Designing a minibinder for a phosphatidylethanolamine-binding protein

The target is a phosphatidylethanolamine-binding protein from Burkholderiaceae.

Target sequence: MLPAEYAGANECGGKNTSPPVEWKNLPQATHSVVIRMTDPDGAKGGGVVHWIAYNIPASVTSLAAGAGNKSGDGITVGKNISGAEAYRGACPPVGDTPHHYIITVTATDIAPGNLPPGLDAAGLAVALAGHTLNGSTIVARYERK

Starting binder sequence: MKLKDEFVPLEDYDGDDDLYNMRPVKYPDDDPSPEAYLFYSKRLGSFFVYLVDKGRVYDAETNRAYSAKEFGL

Backbone model:
């Protein structure tokens, strides 16, 4: 299960803190890294974008808890489903089976800082077209009772 | 808890343009492990997550959902 700390605040049961993420064996041509957290079960199966973090230098191979809450320290945080440039923690409907929170780390050949601030998921996908070298994924589940 | 994974070279090719480098996704140690896979689609130019118990695949880059049957799964 996703630790509750990384769920949304208040009724969501958490602290709205971005999870720590670690990756290794980046492709040699990697210039920057993108991290996404999505819930494909959210919005009645239409999917929810919880977090997009990009412009992460290839020299970085981990983020500490809270490092992805907002832009800063060499990380650009784009728009979540609410339109806020922030991490949006898990908050699945009470009584649903656990939702899947898919965390994907993508290696890109785009130099750090070359992607504009304020991208949403669609804008980021367009900007990355033809520049994605590889991907890596972990899934964490969360429920509210 | 740290969410950890590593990149696997795309050189592992199974001969299907939609199902490159199919491998199990990693879950945290304390989570019951529902069957799920990561793969690359050369046709769509993206990584996908296949949630077997849902019969669905999800584009990890665009967040678009598909029926697993559309990929022959």
């Amino acid at each position: 299960m996703l630790p509750a700390e990384y769920a949304g605040a208040n009724e969501c049961g958490g602290k709205n803190t971005s999870p720590p993420v670690e990756w290794k064996n980046l492709p040699q041509a990697t210039h920057s890294v993108v991290i996404r957290m999505t819930d494909p079960d959210g919005a009645k199966g239409g999917g929810v974008v919880h977090w997009i973090a990009y412009n992460i230098p290839a020299s970085v191979t981990s983020l500490a808890a809270g490092a992805g809450n907002k832009s800063g320290d060499g990380i650009t945080v784009g728009k979540n489903i609410s339109g806020a440039e922030a991490y949006r923690g898990a908050c699945p409907p009470v009584g649903d089976t656990p939702h899947h929170y898919i965390i994907t780390v993508t290696a890109t050949d785009i130099a750090p800082g070359n992607l504009p601030p304020g991208l949403d998921a669609a804008g980021l996908a367009v900007a990355l077209a033809g520049h994605t070298l590889n991907g890596s994924t972990i899934v964490a589940r969360y429920e509210r009772k | 808890m740290k969410l950890k994974d590593e990149f696997v070279p795309l050189e592992d090719y199974d001969g299907d343009d939609d199902l490159y480098n199919m491998r199990p996704v990693k879950y945290p140690d304390d989570d019951p492990s529902p069957e799920a896979y990561l793969f690359y689609s050369k046709r769509l130019g993206s990584f996908f997550v296949y949630l077997v118990d849902k019969g669905r695949v999800y584009d990890a880059e665009t967040n678009r959902a598909y029926s697993a049957k559309e990929f022959g799964l």

Nothing here has been measured: all structures and outcomes come from a structure prediction model.

1. Problem: Is the variant with P34L, L51K and K54R a stronger or weaker binder than the starting design? Solution: Far weaker, in the prediction. The binder's P34 originally rests against the target's R141, and L51 against its H100, while K54 only grazes the surface. The variant cannot be placed reliably on the target. Trading a nonpolar contact for a charge at 51 may hurt, but the three edits cannot be separated. The starting design stays.

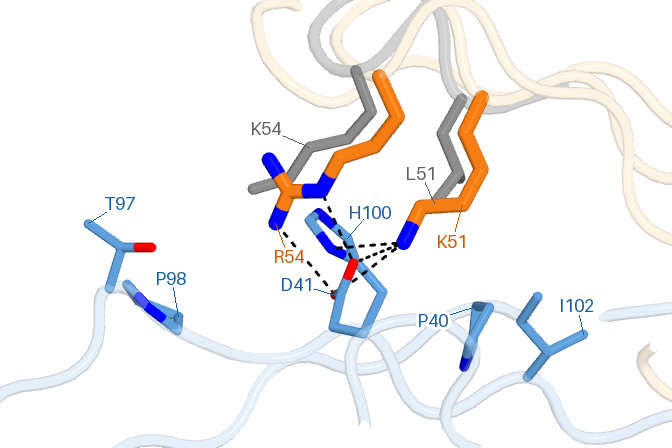
L51K and K54R near target D41, T97 and H100, with old side chains gray, new ones orange and target residues blue. In every panel, a dashed line is a polar contact in that particular model; the discussion ignores those that don't recur across predictions.

2. Problem: If you try K2R, F47Y and Y58E, what do you anticipate for binding? Solution: A large predicted decline, with no dependable bound arrangement. Beforehand, the binder's K2 forms a salt bridge with target E22, F47 lies against target T132, N134 and G135, and Y58 touches target P40. Rings pack well against proline, so glutamate at 58 is one plausible culprit. All three edits are dropped.

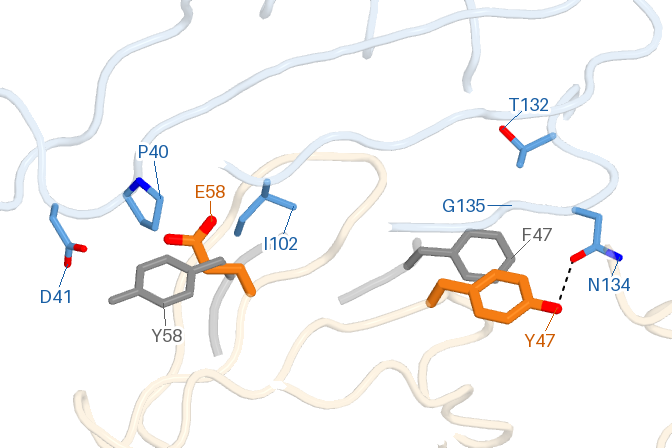
F47Y and Y58E, with target P40, T132, N134 and G135.

3. Problem: If we introduce D5R, should we expect the binder to improve? Solution: No, expect no meaningful change. Both residues make backbone hydrogen bonds to the target's E22 and K24. Arginine gives up a hydrogen bond to target S136 but lays its long side chain against target W23, V105 and S136 through I138. The gain and loss may cancel, and D5 remains.

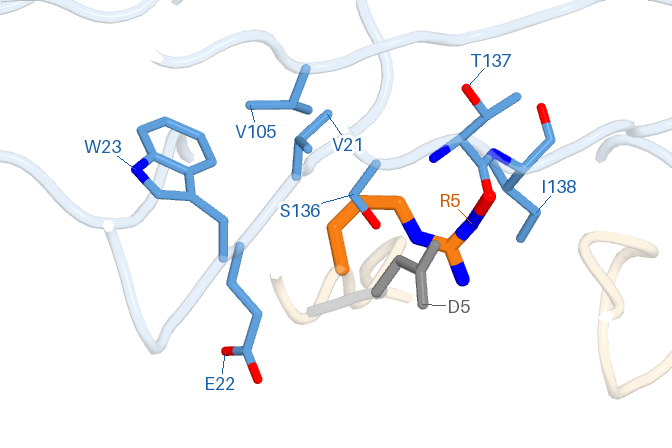
D5R among target W23, V105, S136, T137 and I138.

4. Problem: The E11D variant and the best design so far bind about equally. True or false? Solution: True, as modelled. This binder loop position has no lasting contact with the target in either form, and the edit shortens the side chain while preserving its charge. It is not kept.

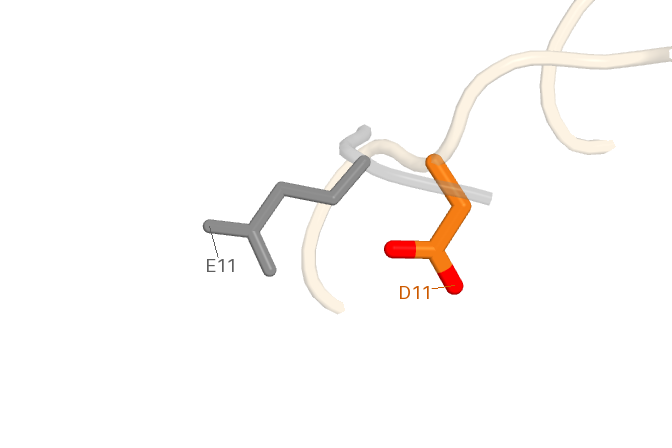
E11D, with no target residue near enough to show.

5. Problem: Is the variant with L3P, D31E and Y58I predicted to be the better binder? Solution: No, it is predicted to be worse. L3, in the binder's first strand, touches target P19, I103 and I138 and makes backbone hydrogen bonds to target P20 and E22. Proline, which lacks a backbone NH, retains only the I138 contact. Binder residue 31 also loses its salt bridge to target R141, while I58 keeps target P40 and adds I102. Broken strand pairing is a likely contributor, and the set is discarded.

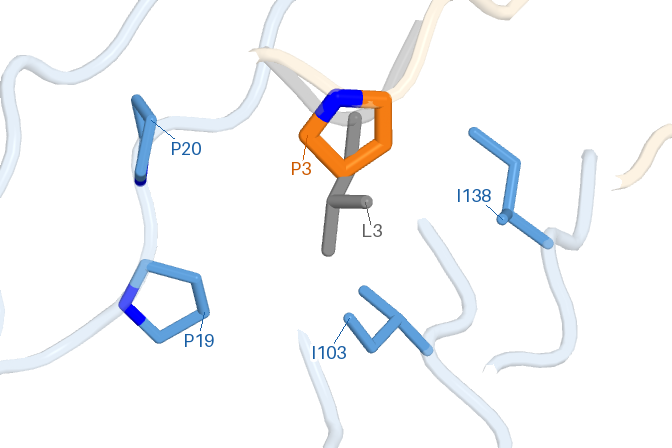
L3P beside target P19, P20, I103 and I138.

6. Problem: Is the variant with M1I and L51S stronger or weaker than the best design so far? Solution: Its predicted binding is far weaker. The binder's M1 normally meets target P3, and L51 meets target H100, but the variant yields no trustworthy complex and is dropped. Both variants that make 51 polar fare very poorly, which suggests that the leucine matters, although neither changes it alone.

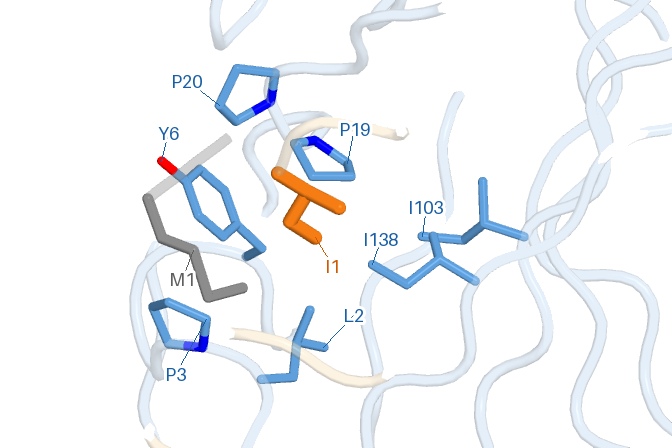
M1I, with the variant overlaid on the earlier design's pose, near target P3, Y6 and P19.

7. Problem: What would you anticipate from E61N? Solution: Essentially no change in predicted binding. This binder loop residue leans on the target's R36. Asparagine keeps that contact and adds a hydrogen bond to it, perhaps making up for the lost negative charge. The starting design is still the best so far.

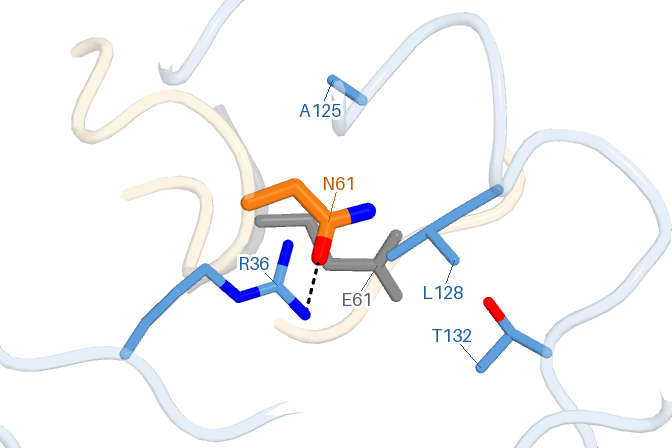
E61N near target R36, A125, L128 and T132.

8. Problem: Should we expect D53E to improve the binder? Solution: Yes, an improvement is expected. Glutamate offers the same charge with a longer reach, yet either residue in this binder loop only brushes the target's H100. Elsewhere, binder D31 loses touch with target M1. The contacts do not explain the gain, but D53E is carried forward.

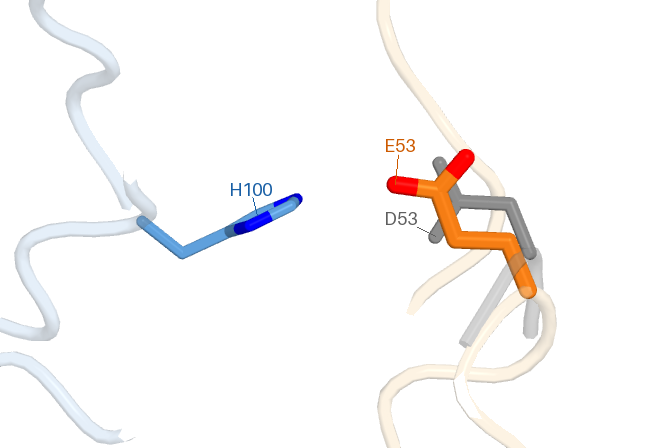
D53E next to target H100.

9. Problem: The variant with D5L and F7L binds about as well as the best design so far. True or false? Solution: False; it is predicted to bind better. The binder's L5 preserves the backbone pairing with target E22 and K24 and exchanges a hydrogen bond to target S136 for packing against V105, S136, T137 and I138. Leucine plausibly suits that partly nonpolar patch. The smaller L7 loses target W23, P27, V105, T106 and A107 but adds a backbone hydrogen bond to target N25. Neither edit can be credited alone, and both are kept.

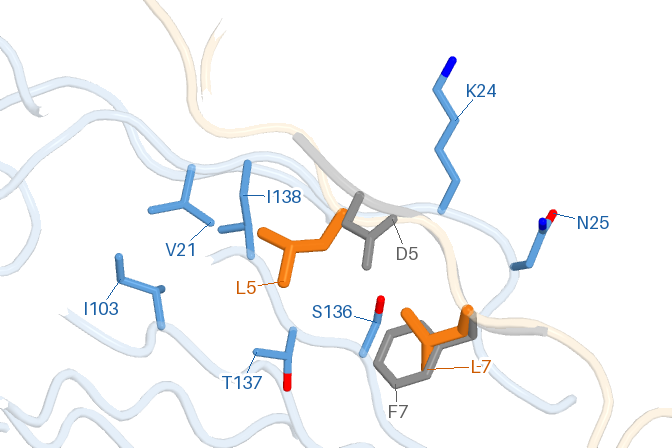
D5L and F7L, with target K24, N25, S136 and I138.

10. Problem: Is the variant with K2N and K54H predicted to be the better binder? Solution: No, it comes out worse. The binder's K2 lies along target P20, V21 and E22 and pairs with the charge of E22, whereas asparagine holds no consistent contact. Binder K54 by now has a salt bridge to target D41, which histidine replaces with a hydrogen bond. Losing two charge pairs probably contributes, and both lysines stay.

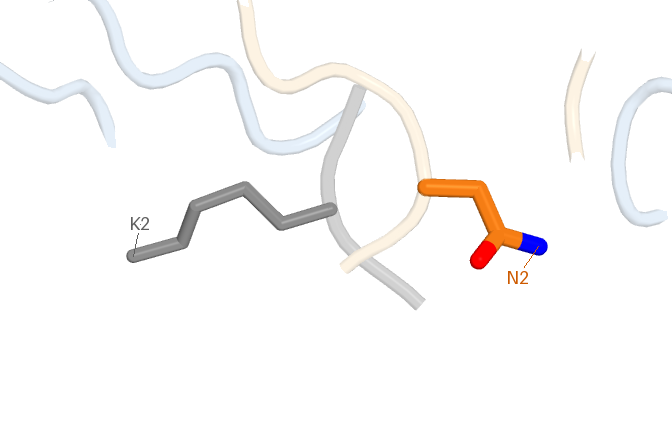
K2N, with the old binder overlaid on the new pose and no target residue close enough to draw.

11. Problem: Do Y27E and P28I make a stronger or weaker binder than the best design so far? Solution: Weaker, by prediction. In this binder loop, Y27 covers target V139 and R141; glutamate forms a salt bridge to R141 but leaves V139. I28 adds contacts with target M1 and L2 and a backbone hydrogen bond to V139, while binder K26 slips off target I138. The new interactions may not repay the loss of the aromatic ring. Neither edit is adopted.

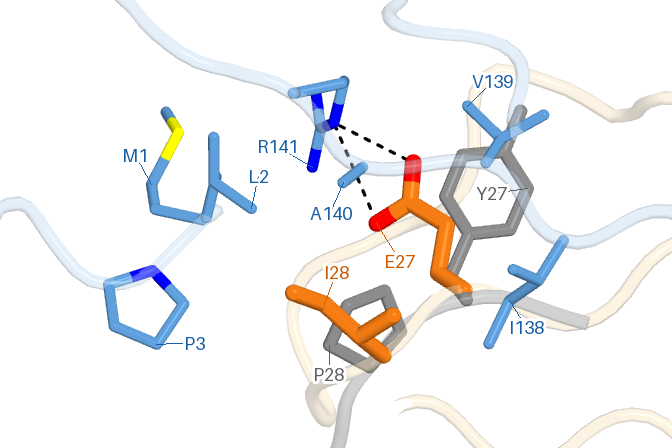
Y27E and P28I beside target M1, L2 and I138 through R141.

12. Problem: If you try Y50F, what happens to binding? Solution: Essentially nothing, according to the model. The edit removes a hydroxyl from the binder's third strand. Although its neighbours V49 and L51 meet the target, neither ring at 50 does so consistently. Y50 is retained.

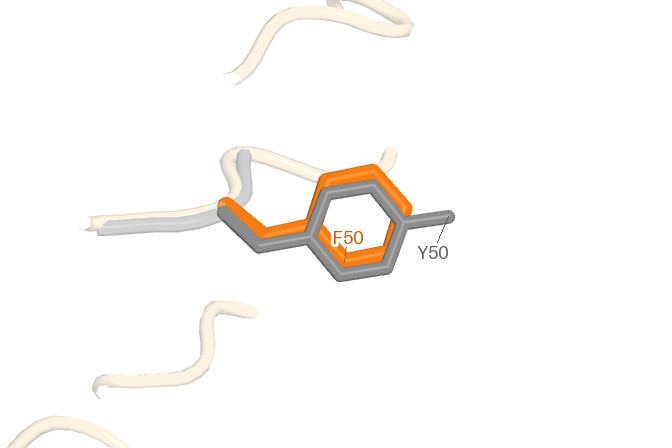
Y50F, with no target residue within drawing range.

13. Problem: If we introduce P32L and A36L, should the binder improve? Solution: No, expect about the same result. Binder residue 32 loses its backbone hydrogen bond to target R141, while L36, in the second strand, reaches target H100 and V139, which alanine does not. Nearby, binder E35 gains a salt bridge to target R141 as binder Y27 loses contact with it. These exchanges may balance out, and the edits are left behind.

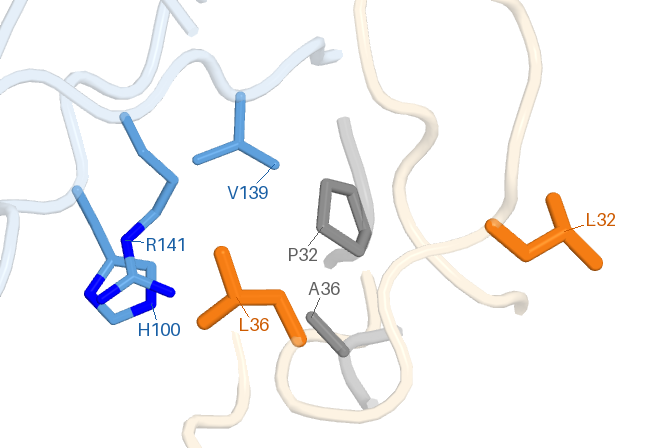
P32L and A36L, with target H100, V139 and R141.

14. Problem: The variant with L7F, P28V and S33D binds on par with the best design so far. True or false? Solution: False; its computed binding is better. Restoring the binder's F7 recovers contacts with target W23, V105, T106 and A107. V28 still touches target I138 and A140 and adds backbone hydrogen bonds with target M1 and V139, plausibly helped by the NH that proline lacks. Binder residue 33 loses a faint contact with target R141. The gain may come from the ring, the backbone bonds or both, and all three edits go forward.

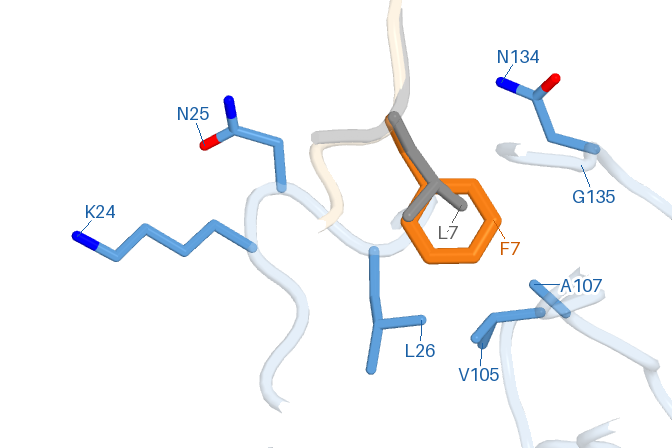
L7F among target N25, L26, V105, A107 and N134.

15. Problem: Is the variant with A36L alone predicted to be the better binder? Solution: No, the prediction is worse. Leucine gains a contact with target V139, but binder R23 loses its hydrogen bonds to target N134 and G135, and binder V49 parts from target T137. Here, as in the earlier neutral pairing with P32L, extra bulk at 36 seems to shift other contacts, at a cost that may depend on the surrounding sequence. A36 stays.

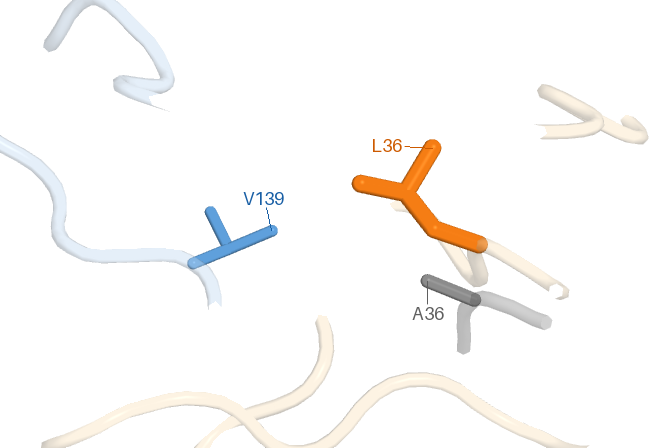
A36L beside target V139.

16. Problem: Is the variant with L10G and N63L stronger or weaker than the best design so far? Solution: Neither; predicted binding is about on par. Glycine gives up most of the binder loop's contact at 10 with target N134. In the fifth strand, L63 cannot make asparagine's side-chain hydrogen bond to target T38, but it still touches that residue and reaches target G47 and V48. The added packing may offset the losses, and neither edit is kept.

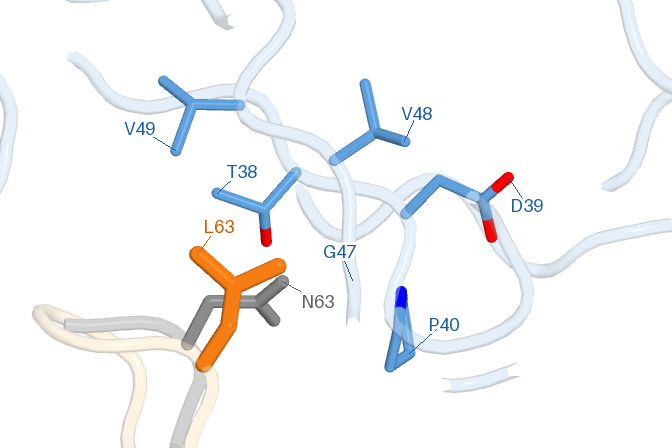
N63L near target T38, G47 and V48.

The best design overall is variant 14, predicted to bind far better than the start, with a confidently modelled interface. It carries D5L, P28V, S33D and D53E, and position 7 is back to phenylalanine.

Final binder sequence: MKLKLEFVPLEDYDGDDDLYNMRPVKYVDDDPDPEAYLFYSKRLGSFFVYLVEKGRVYDAETNRAYSAKEFGL

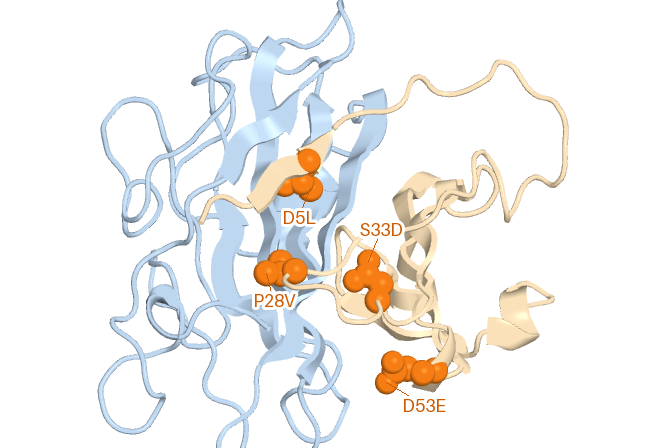
The final complex, with the target pale blue, the binder pale orange and side chains that differ from the start as orange spheres.

So what does this target want? The predictions favor a binder that pairs backbone to backbone in two places: positions 3, 5 and 7 with target P20, E22 and K24, and positions 26 and 28 with target V139. Nonpolar side chains accompany those bonds, with leucines at 3 and 5, a large hydrophobe at 7 and valine at 28. Phenylalanine reaches more of the target than leucine at 7, though each appears in an improved variant.

Around this core, the favored designs keep aromatic rings at binder positions 27, 47 and 58, leucine at 51 against target H100, and lysines at 2 and 54 opposite target E22 and D41. Glutamate at 53 is the only edit predicted to help on its own, for reasons that remain unclear.

The predictions argue against proline in the binder's first strand, polar residues at 51, glutamate at 27 or 58, and removing both of those lysine charges, though each warning rests on combined edits. They also disfavor leucine at 36 in the final design, where the added contact comes with losses elsewhere.